Interviewer: The target is thymidylate synthase from Nonlabens, possibly just one domain, and a bulky tryptophan marks the site. What surrounds it?

Designer: Its own helix, a second helix, a strand and some loops, all facing a 94-residue minibinder. The structures and binding effects here come from prediction, not measurement.

Interviewer: The target reads: MNPVKVDQFDFGQLEYYSCFVIGKIDPNVVVDDNVAKVLLNSSKKYFGKNKYVYISDREIGHNVDLSVYKYVDAKRVIGIAIVSSHREELIVSAGKEQAAYSGSFGVFNTMDSAISWAESLVEGQDQ

The starting binder reads: GEEEEERELEEDPFADPFAVVIHVLSNHPGVGPEARRRFRAAIERLRKRFRERLKEIIEENEGESDEVIAARFLAAIREHKREIREEVREFRAQ

Computed backbone of the complex, before any changes:
């Protein structure tokens, strides 16, 4: 499966699909106000008023300033997924992020599982 | 179907049960809108409570090791899944 569009940044990239976006952020980066606003603005431009899921590829990992969740509109970003083959090492950071986020949150050991989950969430909005 | 829903809840300690909720509603198309709204509302209340429990664990365990915090998060996740499973069973029964 190939992305429809890729946005490249100095700190990583966004790979866009029809109802989800995969974020791959460099491991020495902290997702702070500036980074989060770039990610959210780019995603908003791509998805417009459509609901979508953000999938964070964390195989190597990066840090997130939890205060950035104040910028996330859960009515548009209806799900957030974390993907790592070593996801058990991310329990504390993921749990803290889930506590800060009001939408559906999942932690997956494979990208295929996260994609399947994301598609189910978006498809389910029409029920 | 029901087998996939139970497998997801049992096999993956991190799986978000909201995908299961969507699957359950899709598999019961004859259920009226009021019963669907009640089920969604019940699940939304459990998700809100779960999020509050994560916040409580964070506050109560400031300064604890990551190993301790992780264990407490996992216990909260297991309880959340148990509550979701009960709501699904009640929905299927009536």
């Amino acid at each position: 499966m190939n992305p429809v569009k890729v946005d490249q940044f100095d700190f990583g990239q966004l790979e866009y699909y029809s109802c989800f976006v995969i974020g791959k952020i460099d491991p020495n980066v902290v997702v702070d106000d500036n980074v989060a606003k770039v990610l959210l603005n780019s995603s908003k431009k791509y998805f417009g008023k459509n609901k979508y899921v953000y999938i964070s590829d964390r195989e190597i990992g990066h840090n997130v300033d939890l205060s950035v969740y104040k910028y996330v509109d859960a009515k548009r970003v209806i799900g957030i997924a974390i993907v790592s083959s070593h996801r058990e090492e991310l329990i504390v950071s993921a749990g803290k992020e889930q506590a800060a986020y009001s939408g559906s949150f999942g932690v997956f050991n494979t990208m295929d599982s996260a994609i399947s989950w994301a598609e189910s969430l978006v498809e389910g909005q029409d029920q | 179907g029901e087998e996939e829903e139970e497998r997801e809840l049992e096999e993956d300690p991190f799986a978000d049960p909201f995908a299961v909720v969507i699957h359950v509603l899709s598999n019961h198309p004859g259920v009226g809108p009021e019963a669907r709204r009640r089920f969604r509302a019940a699940i939304e209340r459990l998700r809100k409570r779960f999020r509050e429990r994560l916040k409580e664990i964070i506050e109560e365990n400031e300064g604890e090791s990551d190993e301790v915090i992780a264990a407490r998060f996992l216990a909260a996740i297991r309880e959340h899944k148990r509550e979701i499973r009960e709501e699904v069973r009640e929905f299927r029964a009536q």

Each mutant is compared with the baseline, the best binder so far. Do the binder swaps D16E and F50W weaken or strengthen association?

Designer: Neither, by prediction. Loop residue E16 keeps the target's tryptophan, W117, and also reaches its S104 and F105. W50, in helix 3, rests on target Q98 as the phenylalanine does. The baseline stands.

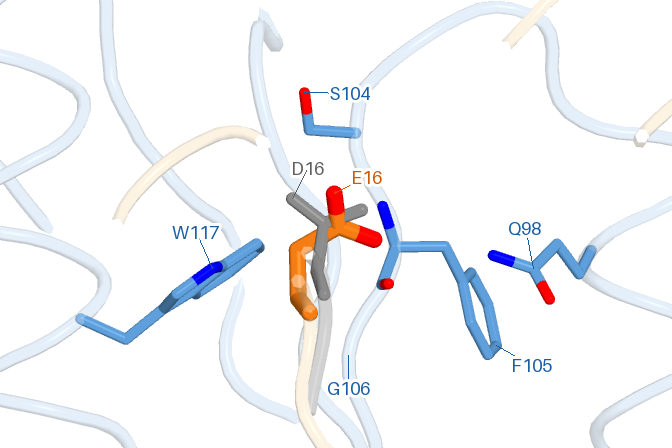
D16E near target S104, F105 and W117, with the old side chain gray, the new one orange and target residues blue. Each close-up shows one of several predicted models, with close polar atoms joined by dashes; a bond that most other predictions lack is treated as absent in the text.

Interviewer: Verdict on F50V with R51F?

Designer: Predicted to be very detrimental. V50 hardly reaches target Q98. F51 still lies against the target's A99, Y101 and S102, but lacks arginine's hydrogen bonds to the A99 and Y101 backbone. Either loss could matter.

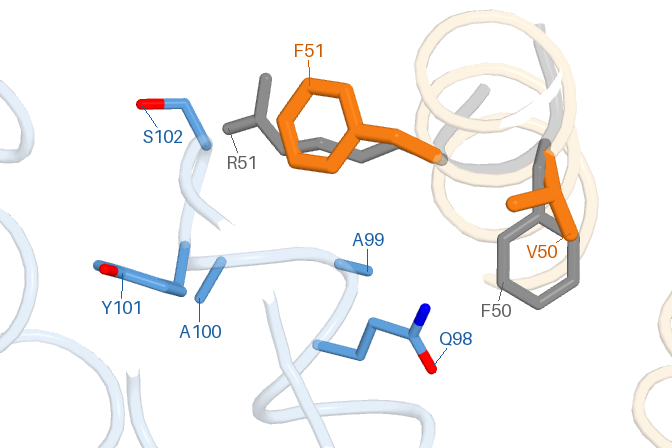
R51F and F50V beside target Q98 through S102.

Interviewer: Does the mutant with E10R and P13L gain or lose affinity?

Designer: It gains predicted affinity and becomes the baseline. R10, in helix 1, only grazes target R87, as the old P13 does. L13 nestles against the target's R87, I91 and V107 and forms a backbone hydrogen bond with V107. Leucine has a backbone NH that proline lacks, a plausible reason, though the swaps come together.

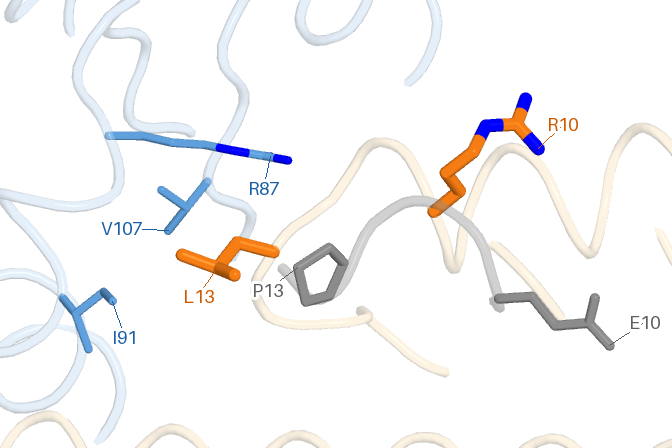
P13L and E10R near target R87, I91 and V107.

Interviewer: Is D12N predicted to bind more strongly?

Designer: Yes, and it is carried forward. This loop residue keeps its contacts with target G106 and F108 and its hydrogen bond to the V107 backbone, and adds one to the F105 backbone. An amide can donate as well as accept, which probably suits the strand better than aspartate.

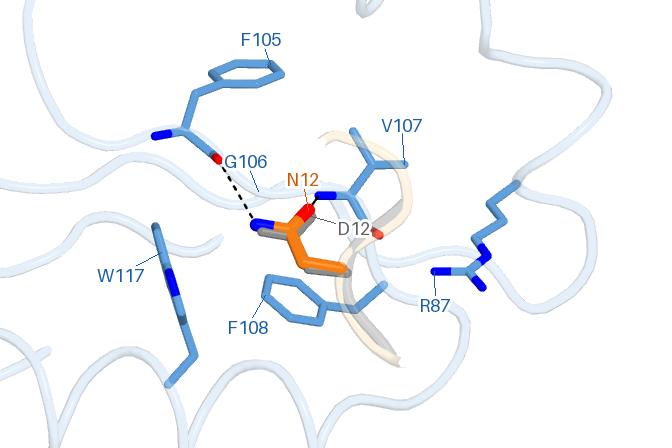
D12N along target F105 through F108.

Interviewer: What would you anticipate from F14W with I22N?

Designer: A large predicted decline. W14 keeps the loop's contacts with target A94, G95, Q98, F105 and V107, even adding a hydrogen bond to Q98. In helix 2, N22 trades contact with target L121 and G124 for a bond to the S120 backbone. Crowding at 14 or lost nonpolar contact at 22 may outweigh the new bonds.

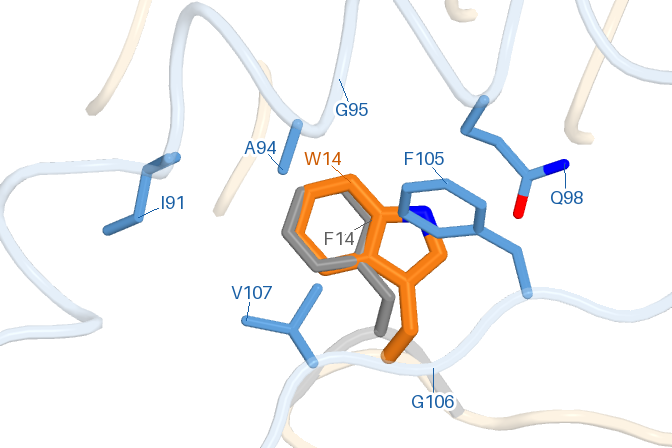
F14W among target A94, G95, Q98, F105 and V107.

Interviewer: Do A19G and S26N sacrifice binding strength?

Designer: Yes, in the prediction. G19 loses a faint touch on target L121, while N26 bonds to target Q127, which serine engages through a backbone bond. The contacts explain little, though glycine may loosen helix 2.

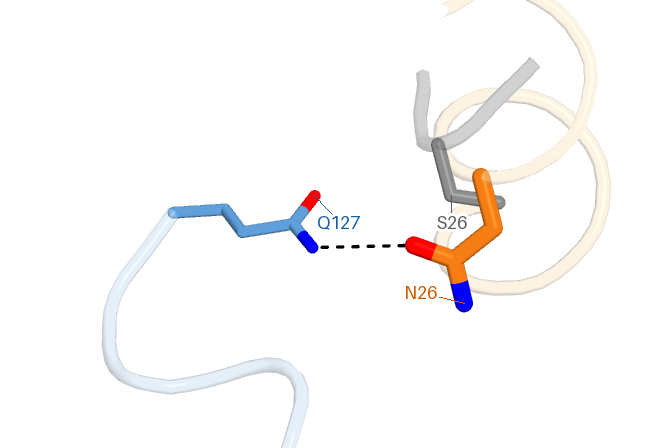
S26N beside target Q127.

Interviewer: Do L25T and S26R weaken or strengthen association?

Designer: Neither, as modelled, so the baseline stays. Both helix 2 positions let go of target Q127, and binder R40 loses its bond there too. That end of the target seems dispensable.

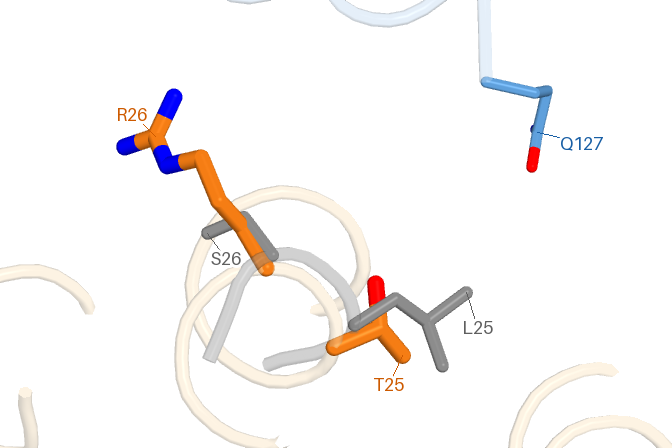
S26R and L25T near target Q127.

Interviewer: Verdict on L25K with L54I?

Designer: Computed to be detrimental. K25 brushes target Q127 just as leucine does, and R40 again loses its bond. In helix 3, I54 meets target G95 instead of Q98. Isoleucine branches closer to the backbone and may fit less well, but it isn't tested alone.

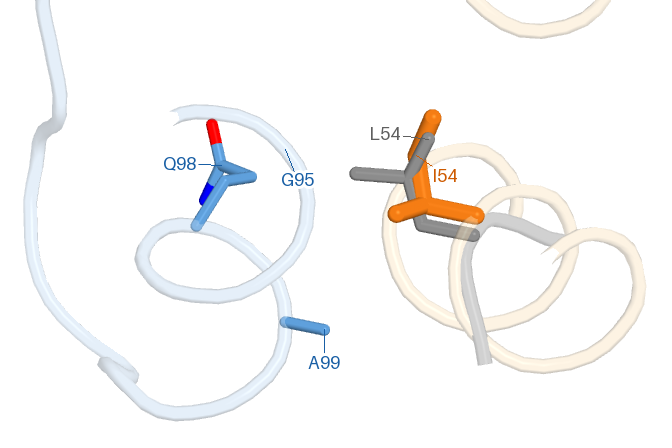
L54I near target G95, Q98 and A99.

Interviewer: Does F14L gain or lose affinity?

Designer: It loses predicted affinity. Leucine keeps the target's A94, Q98, F105 and V107 but no longer reaches G95. This swap stands alone, so phenylalanine is favored, probably because its flat ring better fills the space between helix and strand.

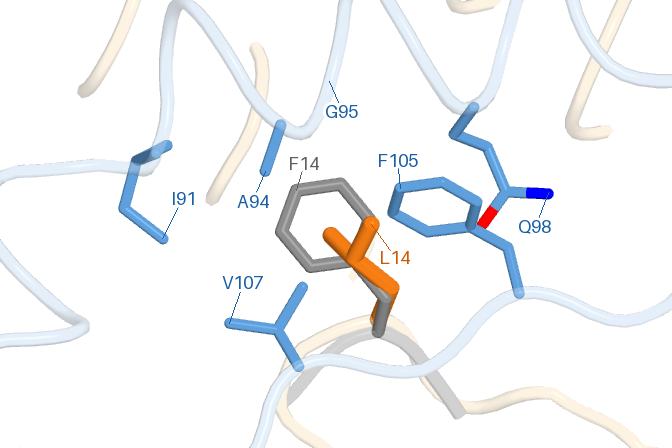
F14L among target A94, G95, Q98, F105 and V107.

Interviewer: Is the mutant with D16Y and R47Y predicted to bind more strongly?

Designer: No, far more weakly. D16 bonds to target S104 and touches W117, whereas Y16 merely skims F105. In helix 3, Y47 exchanges arginine's bonds to the target's S102 backbone and S104 for bonds to Q98 and the G103 backbone. Both swaps abandon S104, a possible cause.

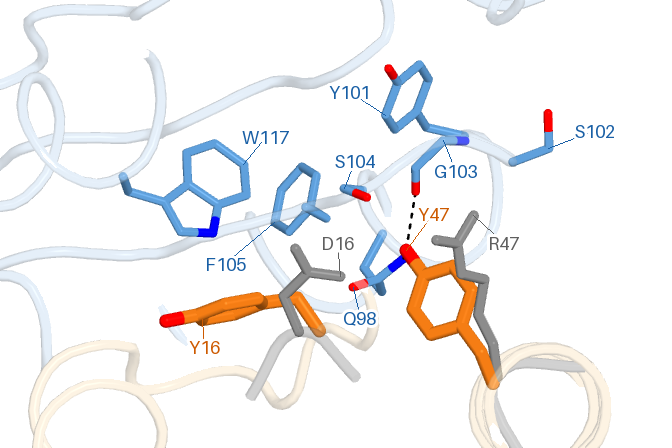
R47Y and D16Y around target Q98, G103, S104, F105 and W117.

Interviewer: What would you expect from E11A with S26D?

Designer: A predicted decline. A11, in helix 1, preserves the backbone bond to target R87. D26 loses target Q127, but so does R26 in the neutral mutant with L25T, so the contacts leave this unexplained.

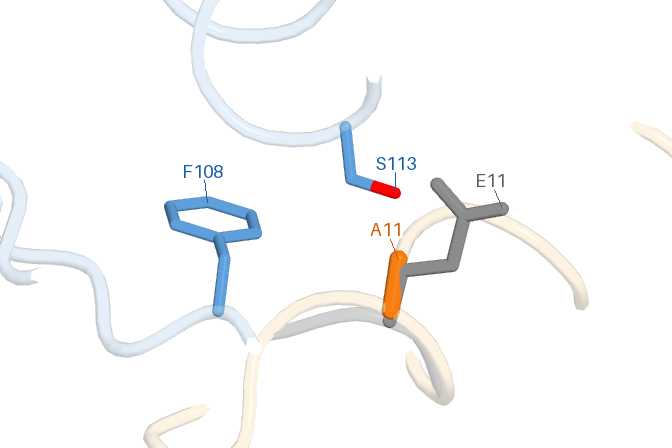
E11A near target F108 and S113.

Interviewer: Do D16T and R47N sacrifice strength?

Designer: Yes, modelled strength falls. T16 gives up the hydrogen bond to target S104 but makes others to W117 and the F105 backbone. N47 drops out of the interface, presumably too short to reach the target's S102 and S104. Neither swap can be blamed alone.

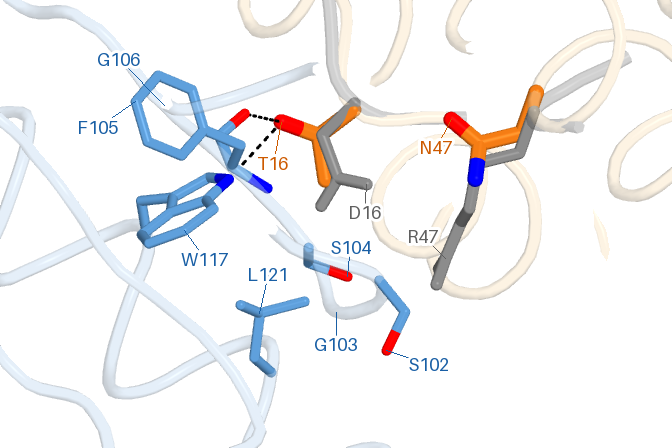
D16T and R47N near target S102 through G106 and W117.

Interviewer: Do A15G and F18K weaken or strengthen association?

Designer: They are predicted to strengthen it, giving a new baseline. Loop position 15 stays clear of the target either way. K18, in helix 2, leans on target L121 as phenylalanine does, which lysine's hydrocarbon stem allows. Binder E11 picks up target S113, but the contacts offer no clear reason for the gain.

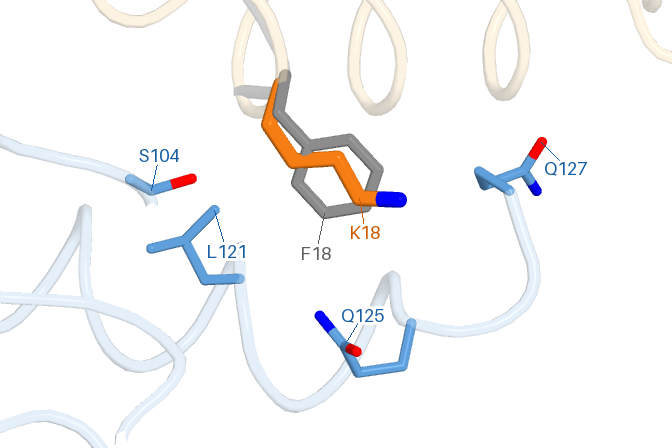
F18K near target S104, L121, Q125 and Q127.

Interviewer: Verdict on E8Y with D66I?

Designer: Detrimental, by prediction. In helix 1, Y8 replaces a glancing contact with target W117 by hydrogen bonds to S116 and S120. I66, in helix 4, touches target V92 as aspartate does. Meanwhile binder D16 loses target W117 and binder F14 loses target F105, suggesting the loop is displaced.

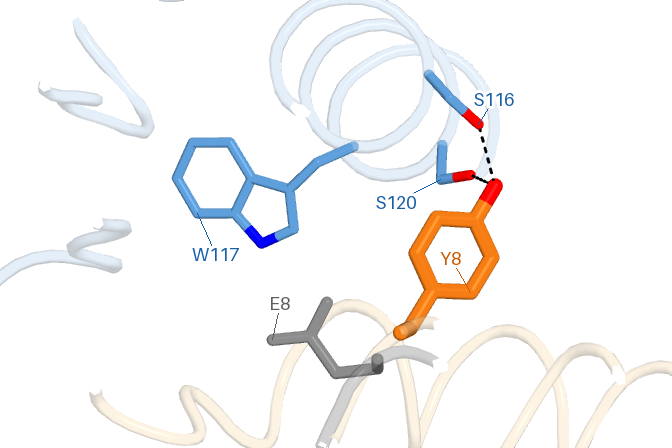
E8Y beside target S116, W117 and S120.

Interviewer: Does A70L gain or lose affinity?

Designer: Neither; predicted affinity is conserved, and alanine stays. The larger helix 4 residue touches target V92 as well as I91, but binder L74 loses I91. The changes may simply cancel.

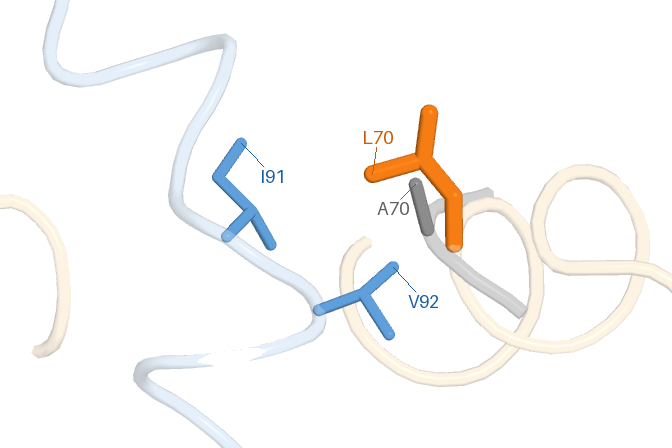
A70L against target I91 and V92.

Interviewer: Is the mutant with D16V and I69V predicted to bind more strongly?

Designer: No, much more weakly. V16 touches the target's S104, F105 and W117, but its side chain cannot make aspartate's hydrogen bonds to S104 and W117. V69, in helix 4, still meets target V92. The lost bonds are a likely cause, though trimming isoleucine could contribute.

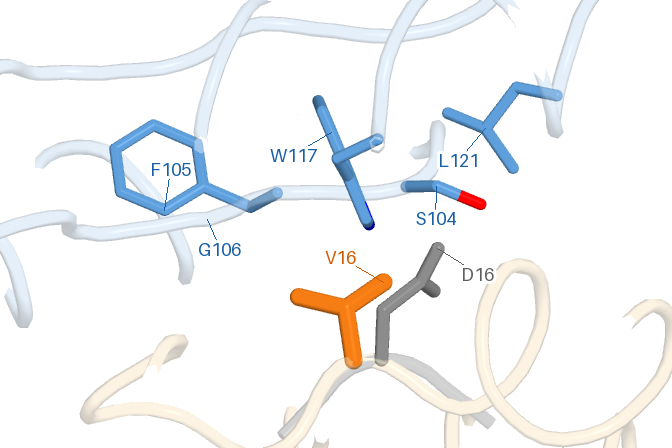
D16V near target S104, F105 and W117.

Interviewer: What would you anticipate from L13P with K18Q?

Designer: A steep predicted decline. Proline keeps target R87 and V107 but loses I91 and the backbone bond to V107. Binder F14 also slips off target F105. Q18 retains target L121 and adds S104. This mirrors the gain with P13L and points to position 13, although both mutants carry a second swap.

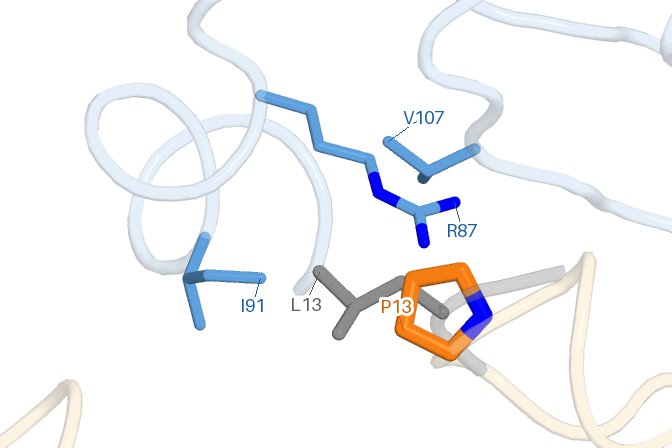
L13P near target R87, I91 and V107.

Interviewer: Which design comes out best overall?

Designer: The one carrying E10R, D12N, P13L, A15G and F18K. It has a confidently modelled interface and is predicted to bind far better than the start.

Its sequence is: GEEEEERELRENLFGDPKAVVIHVLSNHPGVGPEARRRFRAAIERLRKRFRERLKEIIEENEGESDEVIAARFLAAIREHKREIREEVREFRAQ

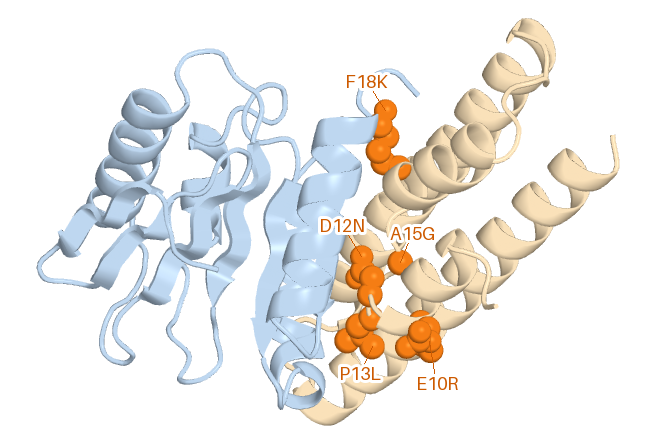
The final complex, with the target pale blue, the binder pale orange and side chains that differ from the start as orange spheres.

Interviewer: So what does this target want from a binder?

Designer: The predictions favor a loop fitted along the target's strand from S104 to F108. That means an amide at binder position 12 for backbone hydrogen bonds, phenylalanine at 14 between helix and strand, and probably leucine at 13, offering both nonpolar bulk and a backbone NH. Position 16 seems to suit an acidic residue near target S104 and W117.

Around that loop, the favored design has long arginines at 47 and 51 bonding to the target's backbone between A99 and G103. Binder F50 and L54 cover target Q98, K18 and I22 cover target L121, and helix 4 lays nonpolar side chains over target I91 and V92.

The predictions argue against leucine at 14 and, less directly because the swaps are paired, against proline at 13, valine or tyrosine at 16, and replacing either arginine. Extra bulk at 70 and bonds to target Q127 appear to offer little, and new hydrogen bonds are no sure gain when existing contacts are given up.